The target is a putative restriction endonuclease domain-containing protein.

Target sequence: MKVVLKKKKYTTQDYEKLPEGSPYQLIEGELIMSPAPSPEHQRVSIRLSSKLFNLLSKSKKGEVLYAPVDVYLNEENAYQPDIVVVLRDGKAKLTERGVEGPPDMVIEILSPSTAYYDLTEKKEVYERVGVKEYWIVDPKRKAIEVYKNTEKGFELYSKVKGSGKVKSSVIPEFEVELKEIFLEVD

Starting binder: EIERLRRYLENPEHRRQFESLFRNLLKSYEPSVKLGGRKKSPEERREIFERLFDRLLKQFFFYAERN

Here is the predicted structure of the unmutated complex.
């Protein structure tokens, strides 16, 4: 058991005082550095976000944003997810400082520096604040896991590894082919 | 945990990962010490570092054991 005393944790009010463009997240009141992603990470990100952009531009049901963008979830949690979707009928709002409240969909693309947070602390917070759908995209393992938020919390909705298709529940038109998403460039 | 860490660090790939996480920890530590506007005591700075280091160990073992 940890003996470390929880005397003071930082808040989103503290987080806002950081210089513009600061590469940090506030995770359960702790300031955590977010290093720049690799080209592989970026390729996966743009392939996913471009498909979402095309779909949402046609349907006009919402917007997709990609890192860096601040997402303010509660007093001790402000994240910069790789990809977020904010639907017109959702709870989150777009403001000058970023996204306020839980997005309808969040996609996190794993890296060695982020995997722990994406699979533990951030996942728990996304669940608690009401993110409807959470995607864990793992380039190393060539796998995608999709969680749907239910009355029981996040439940695994879809999991595909290597090849095959993954569909969104919250955006039924959004379907991705793993081989296209993880395609390597020579 | 220290002995477990030492065994993992015999592998050069694990050493590089640990060093990368440690550099990230220092980049988190520096602004954390300054955040909130007041000067932190030596004990407060130690506590901030210890919390971040505990997370670093969790990150390291989590990733190493997942792969």
């Amino acid at each position: 058991m940890k003996v470390v005393l929880k005397k003071k944790k930082y808040t989103t009010q503290d987080y806002e005082k950081l210089p513009e463009g600061s590469p940090y997240q506030l995770i359960e009141g702790e300031l955590i550095m977010s290093p720049a992603p690799s080209p592989e990470h970026q390729r996966v990100s743009i392939r996913l976000s471009s498909k979402l952009f095309n779909l949402l531009s046609k349907s006009k049901k919402g917007e997709v944003l990609y890192a860096p963008v601040d997402v303010y979830l509660n007093e001790e949690n402000a994240y910069q997810p790789d990809i977020v979707v904010v639907l017109r009928d959702g709870k989150a709002k777009l403001t000058e400082r970023g996204v306020e409240g839980p997005p309808d969909m969040v996609i996190e693309i794993l890296s060695p520096s982020t995997a722990y947070y994406d699979l533990t602390e951030k996942k728990e917070v996304y669940e608690r604040v009401g993110v409807k759908e959470y995607w864990i995209v793992d380039p190393k393992r060539k796998a995608i896991e999709v969680y749907k938020n239910t009355e029981k919390g996040f439940e695994l909705y879809s999991k595909v590894k290597g090849s095959g298709k993954v569909k969104s529940s919250v955006i039924p038109e959004f379907e991705v082919e793993l081989k296209e998403i993880f395609l390597e460039v020579d | 945990e220290i002995e477990r860490l030492r065994r993992y660090l015999e592998n050069p790939e694990h050493r590089r990962q640990f060093e990368s996480l440690f550099r990230n920890l220092l980049k988190s530590y520096e602004p954390s010490v300054k955040l909130g506007g007041r000067k932190k005591s030596p004990e407060e700075r130690r506590e901030i570092f210890e919390r971040l280091f505990d997370r670093l160990l969790k990150q390291f073992f989590f990733y190493a054991e997942r792969n």

All structures here are computed models of the binder with its target, and every outcome is a prediction drawn from them rather than a measurement.

## Trial 1: R55V+Q59G

What does R55V+Q59G do to the starting design, the first parent? Binder Arg55, in helix 3, forms salt bridges with target Glu30 and Glu121, while binder Gln59 hydrogen-bonds to target Tyr117 and the Ser113 backbone.

Predicted binding is far weaker, and the variant cannot be placed reliably. Losing this polar network is a likely cause, though glycine may also loosen the helix.

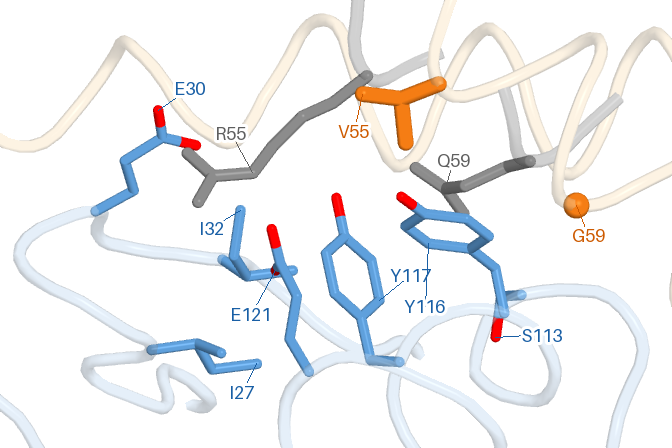
R55V+Q59G near target Glu30, Ser113, Tyr117 and Glu121, with old side chains gray, new ones orange and target residues blue. In every panel, a dashed line is a polar contact in that particular model; some don't hold up in repeat predictions, and the text doesn't count them.

## Trial 2: S28V+R51N

How does S28V+R51N fare? Binder Ser28, in helix 2, hydrogen-bonds to the target's Met33 backbone, and binder Arg51, in helix 3, pairs with target Glu30.

The variant ranks worse. Val28 rests against Met33 without the hydrogen bond, Asn51 only grazes target Lys7, and hydrogen bonds to target Tyr24 and Ile27 disappear. The missing hydroxyl, the missing charge or both could be responsible.

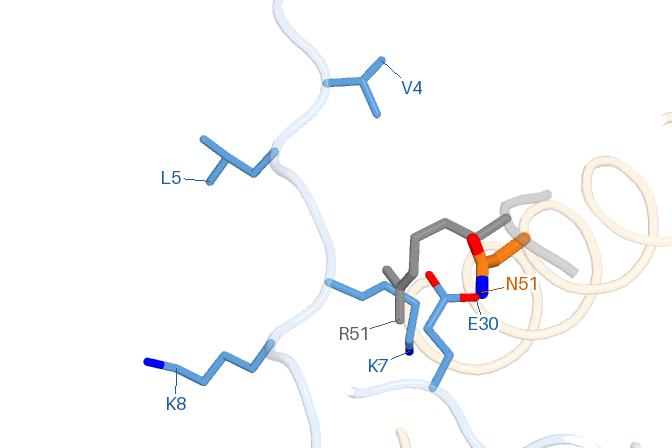
R51N beside target Lys7, Lys8 and Glu30.

## Trial 3: S32T+L35H

What follows from S32T+L35H? The backbone of binder Ser32 hydrogen-bonds to target Tyr10, and Leu35, in the loop after helix 2, lies against target Tyr10, Asp14 and Leu18.

This is a poorer predicted binder, with no dependable pose. Branched threonine may strain the helix, or polar histidine may suit the patch less than leucine does.

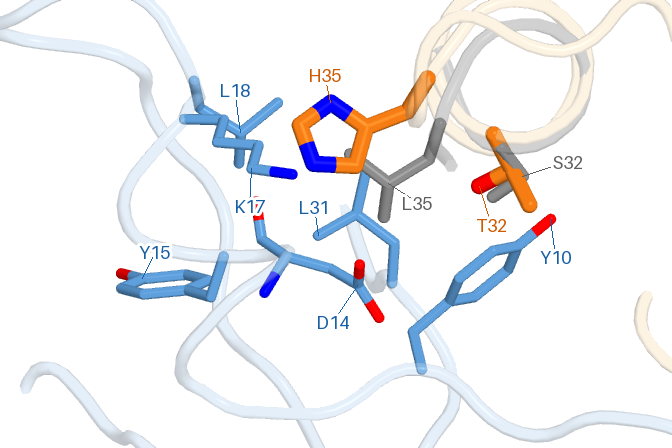
S32T+L35H laid onto the parent's pose, near target Tyr10, Asp14 and Leu18.

## Trial 4: K27L+F62I

Does K27L+F62I change the picture? Binder Lys27 touches target Met33 and makes a backbone hydrogen bond to target Tyr24. In helix 3, binder Phe62 sits against target Ala115, Tyr116 and Leu119.

The modelled interaction gets weaker, and the placement is too uncertain to read new contacts. Isoleucine may cover the target's helix less fully than an aromatic ring, but K27L could also contribute.

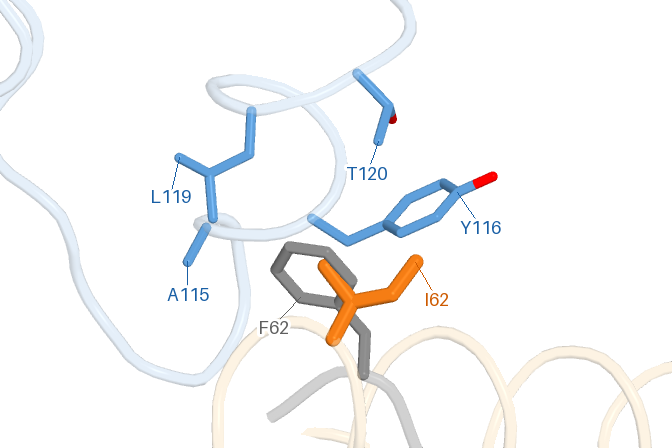
F62I facing target Ala115, Tyr116 and Leu119.

## Trial 5: Q17M

What happens with Q17M, in helix 2, where binder Gln17 only brushes target Pro112?

Predicted binding is stronger, and the variant becomes the parent. Met17 settles against Pro112, although binder Arg66 stops packing against target Arg141. A flexible, nonpolar side chain probably matches the proline ring better than an amide does.

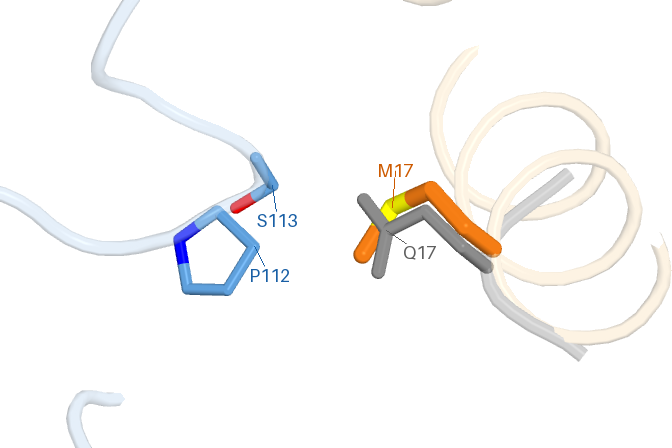
Q17M next to target Pro112 and Ser113.

## Trial 6: L21F+R55N

Where does L21F+R55N rank? Binder Leu21 contacts target Ser113, while binder Arg55 touches target Glu30, pairs with Glu121 and hydrogen-bonds to the Ile27 backbone.

It ranks about level with the parent, which stays. Phe21 reaches both Pro112 and Ser113 of the target, Asn55 keeps only glancing contacts, and binder Gln59 loses its hydrogen bond to target Tyr117. Added packing may offset the polar losses.

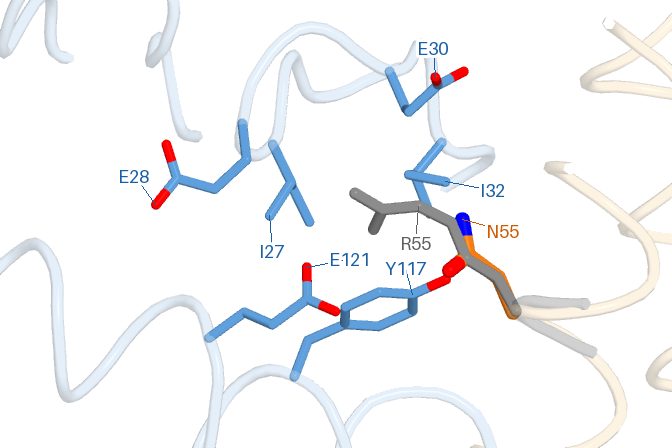
R55N among target Ile27, Glu30, Tyr117 and Glu121.

## Trial 7: R55A+F62I

What about R55A+F62I? Both sit in the binder's helix 3, where Arg55 engages target Ile27, Glu30 and Glu121, and Phe62 covers target Ala115, Tyr116 and Leu119.

The result is a poorer predicted binder. Ala55 scarcely reaches target Tyr117, Ile62 retains only Tyr116, and binder Gln59 loses its hydrogen bonds. Binder Arg66 gains packing against target Leu119 and Arg141, apparently too little to make up for the smaller side chains.

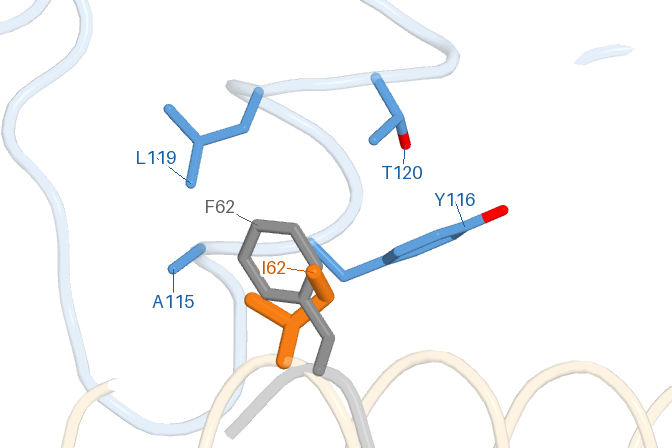
F62I alongside target Ala115, Tyr116, Leu119 and Thr120.

## Trial 8: S28A+P31F

How does the interface respond to S28A+P31F? In helix 2, binder Ser28 hydrogen-bonds to the target's Met33 backbone, and binder Pro31 rests on target Tyr24 and Leu31.

The modelled interaction gets much weaker. Ala28 makes only faint contact, while Phe31 keeps proline's partners and adds target Leu18. Binder Leu35 loses Leu18, and binder Arg55 loses its bond to target Ile27. The bulky ring may displace its neighbours, and removing the serine hydroxyl may be costly too.

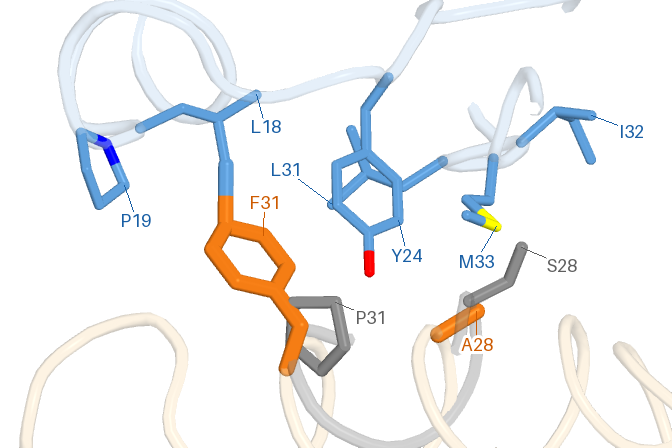
S28A+P31F near target Leu18, Tyr24, Leu31 and Met33.

## Trial 9: R51Q+R55V

What is the effect of R51Q+R55V? Binder Arg51 and Arg55 form salt bridges with target Glu30 and Glu121, respectively, and hydrogen-bond to the target backbone at Lys8 and Ile27.

The design ranks far worse, and no trustworthy pose emerges. Neither replacement is charged, so the target's glutamates probably lose their partners.

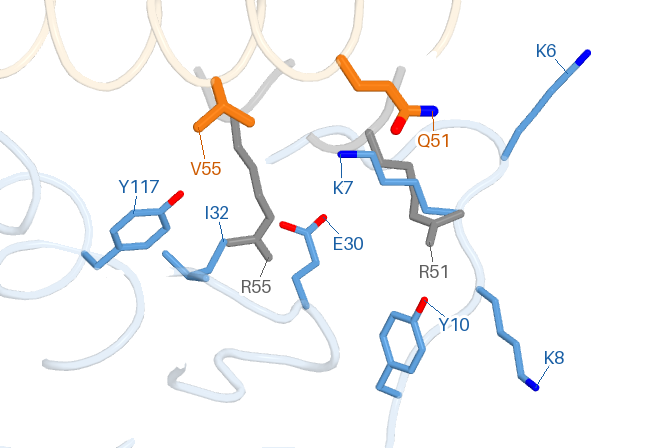
R51Q+R55V near target Lys8, Glu30 and Tyr117.

## Trial 10: S20K+P31V

What comes of S20K+P31V, both in helix 2? Binder Ser20 has no consistent partner, while binder Pro31 touches target Tyr24 and Leu31.

This is a better predicted binder, and both substitutions carry forward. Lys20 reaches target Ser113, and Val31 keeps proline's contacts. Binder Met17, Asn24 and Ser32 gain packing against target Ser113, Met33 and Tyr10, respectively, although binder Leu35 leaves target Leu18. Replacing proline may let the helix settle closer, but lysine's reach could matter as much.

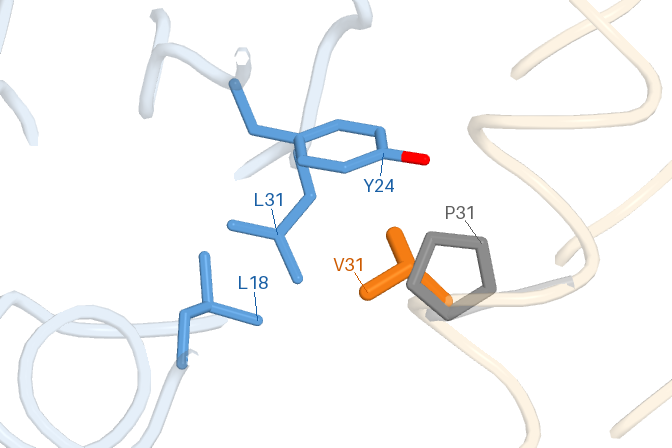
P31V beside target Leu18, Tyr24 and Leu31.

## Trial 11: L21F+N24D

How does L21F+N24D compare with the new parent? Binder Leu21 lies against target Ser113, and binder Asn24 against target Met33.

The modelled interaction gets stronger, making this the parent. Phe21 spans target Pro112 and Ser113, and Asp24 stays on Met33. Binder Lys20 trades packing for a hydrogen bond with Ser113, while binder Met17 loses Ser113 and binder Gln59 loses its bond to target Tyr117. Aromatic packing against proline plausibly helps, though L21F is not tested alone and gives no net gain alongside R55N.

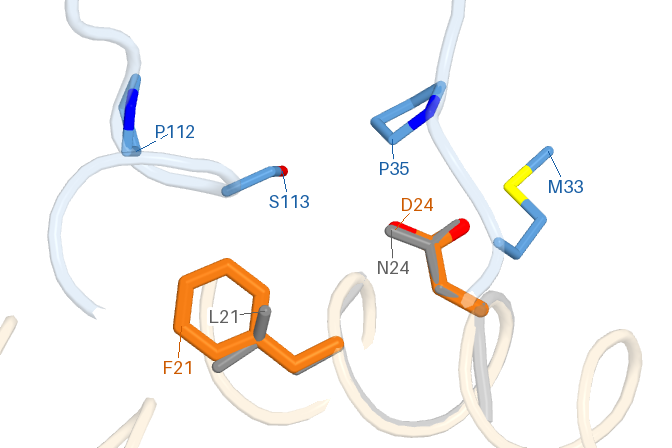
L21F+N24D with target Met33, Pro35, Pro112 and Ser113.

## Trial 12: V31Y

What does V31Y do where binder Val31 meets target Tyr24 and Leu31?

Predicted binding is weaker. Tyr31 keeps Tyr24 but loses Leu31. The site seems to prefer a compact side chain, which also fits the earlier result with phenylalanine.

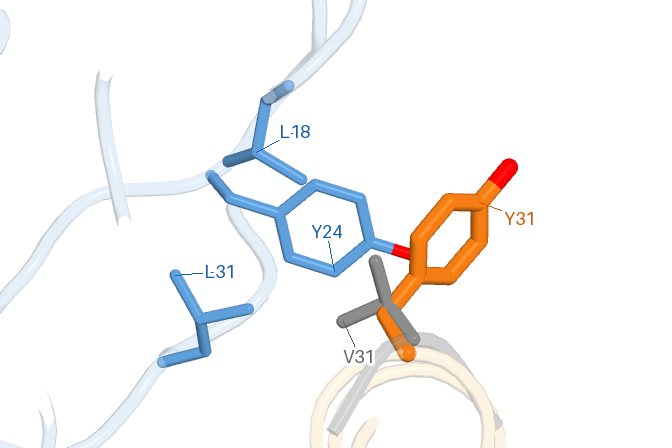
V31Y facing target Leu18, Tyr24 and Leu31.

## Trial 13: S32I+N67Q

How does S32I+N67Q turn out? Binder Ser32 contacts target Tyr10 through packing and a backbone hydrogen bond, and the binder's terminal Asn67 hydrogen-bonds to target Lys140.

It is a much poorer predicted binder. Gln67 preserves its bond, but binder Ile32 leaves Tyr10 for target Leu31. Despite new contacts elsewhere, helix 2 loses hydrogen bonds to target Tyr24, Met33 and Ser113. This suggests that isoleucine shifts the helix, although the pair does not isolate it.

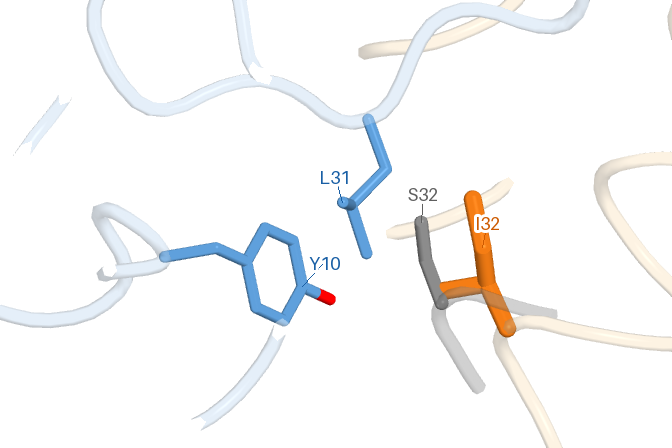
S32I near target Tyr10 and Leu31.

## Trial 14: R45K

Does R45K matter? Binder Arg45, in helix 3, makes no lasting contact with the target.

Predicted binding is essentially unchanged, and the parent is kept. Lys45 finds no steady partner either, so keeping the charge away from the interface probably disturbs little.

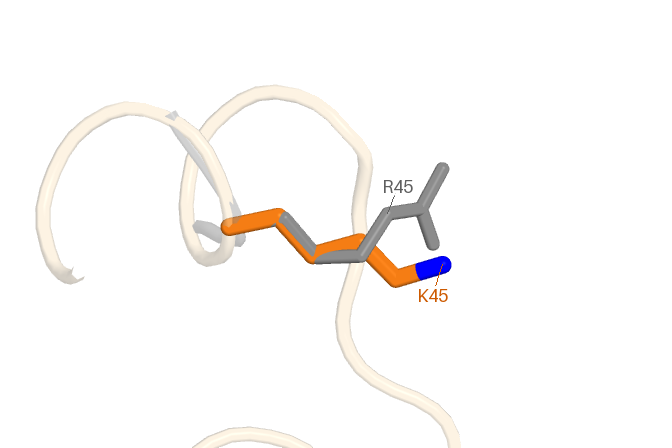
R45K, with no target residue close enough to draw.

## Trial 15: M17G+S32E

What does M17G+S32E bring? Binder Met17 leans on target Pro112, and binder Ser32 packs against and hydrogen-bonds to target Tyr10.

The variant ranks far worse. Gly17 loses Pro112, while Glu32 still touches and hydrogen-bonds to Tyr10. Binder Ser28 loses its bond to target Met33, and packing against target Leu31 and Asp14 also goes. Glycine removes a useful side chain, and the longer glutamate may push nearby residues out of place.

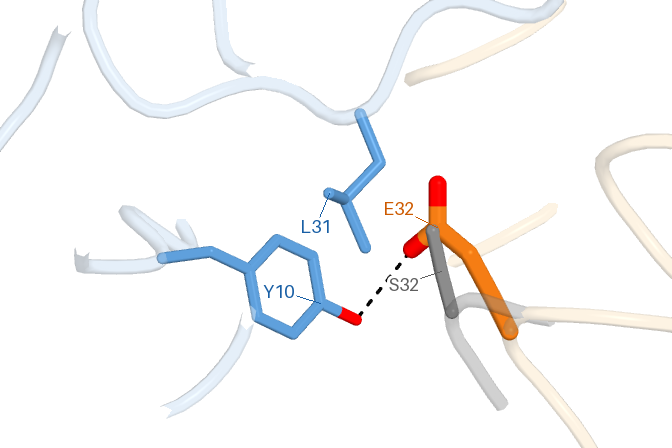
S32E beside target Tyr10 and Leu31.

## The resulting design

Which design ranks best overall? The parent from trial 11, carrying Q17M+S20K+L21F+N24D+P31V, is a far better predicted binder than the start, with a confidently modelled interface.

Final binder: EIERLRRYLENPEHRRMFEKFFRDLLKSYEVSVKLGGRKKSPEERREIFERLFDRLLKQFFFYAERN

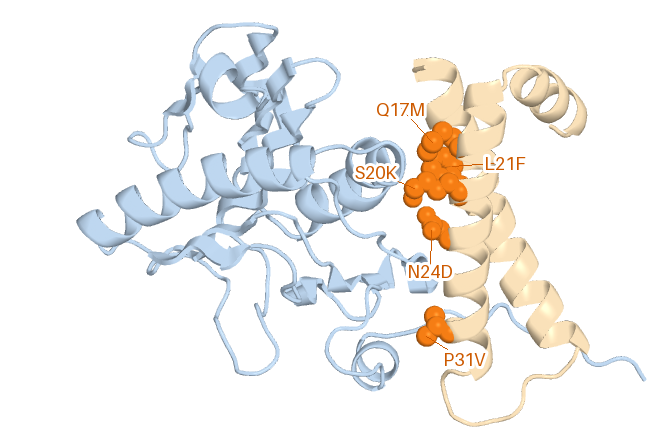
The final complex, with the target pale blue, the binder pale orange and side chains that differ from the start as orange spheres.

## What does this target want from a binder?

On binder helix 2, the predictions favor nonpolar cover for target Pro112, from Met17 and probably Phe21, with Lys20 reaching target Ser113 and Asp24 resting on target Met33. Only Met17's benefit is shown in isolation. Further along, they favor small residues: Ser28 to hydrogen-bond to the Met33 backbone, Val31 against target Tyr24 and Leu31, and Ser32 beside target Tyr10, which the binder's loop residue Leu35 also covers.

On helix 3, they favor keeping positively charged Arg51 and Arg55 opposite target Glu30 and Glu121, polar Gln59 at the target's Ser113 backbone, and aromatic Phe62 over target Ala115, Tyr116 and Leu119. These preferences come from paired substitutions, so each residue's share is uncertain.

The predictions argue against aromatic rings at binder position 31 and, more tentatively, against enlarging Ser32, removing the Ser28 hydroxyl, neutralizing Arg51 and Arg55, or placing glycine at helical contact positions.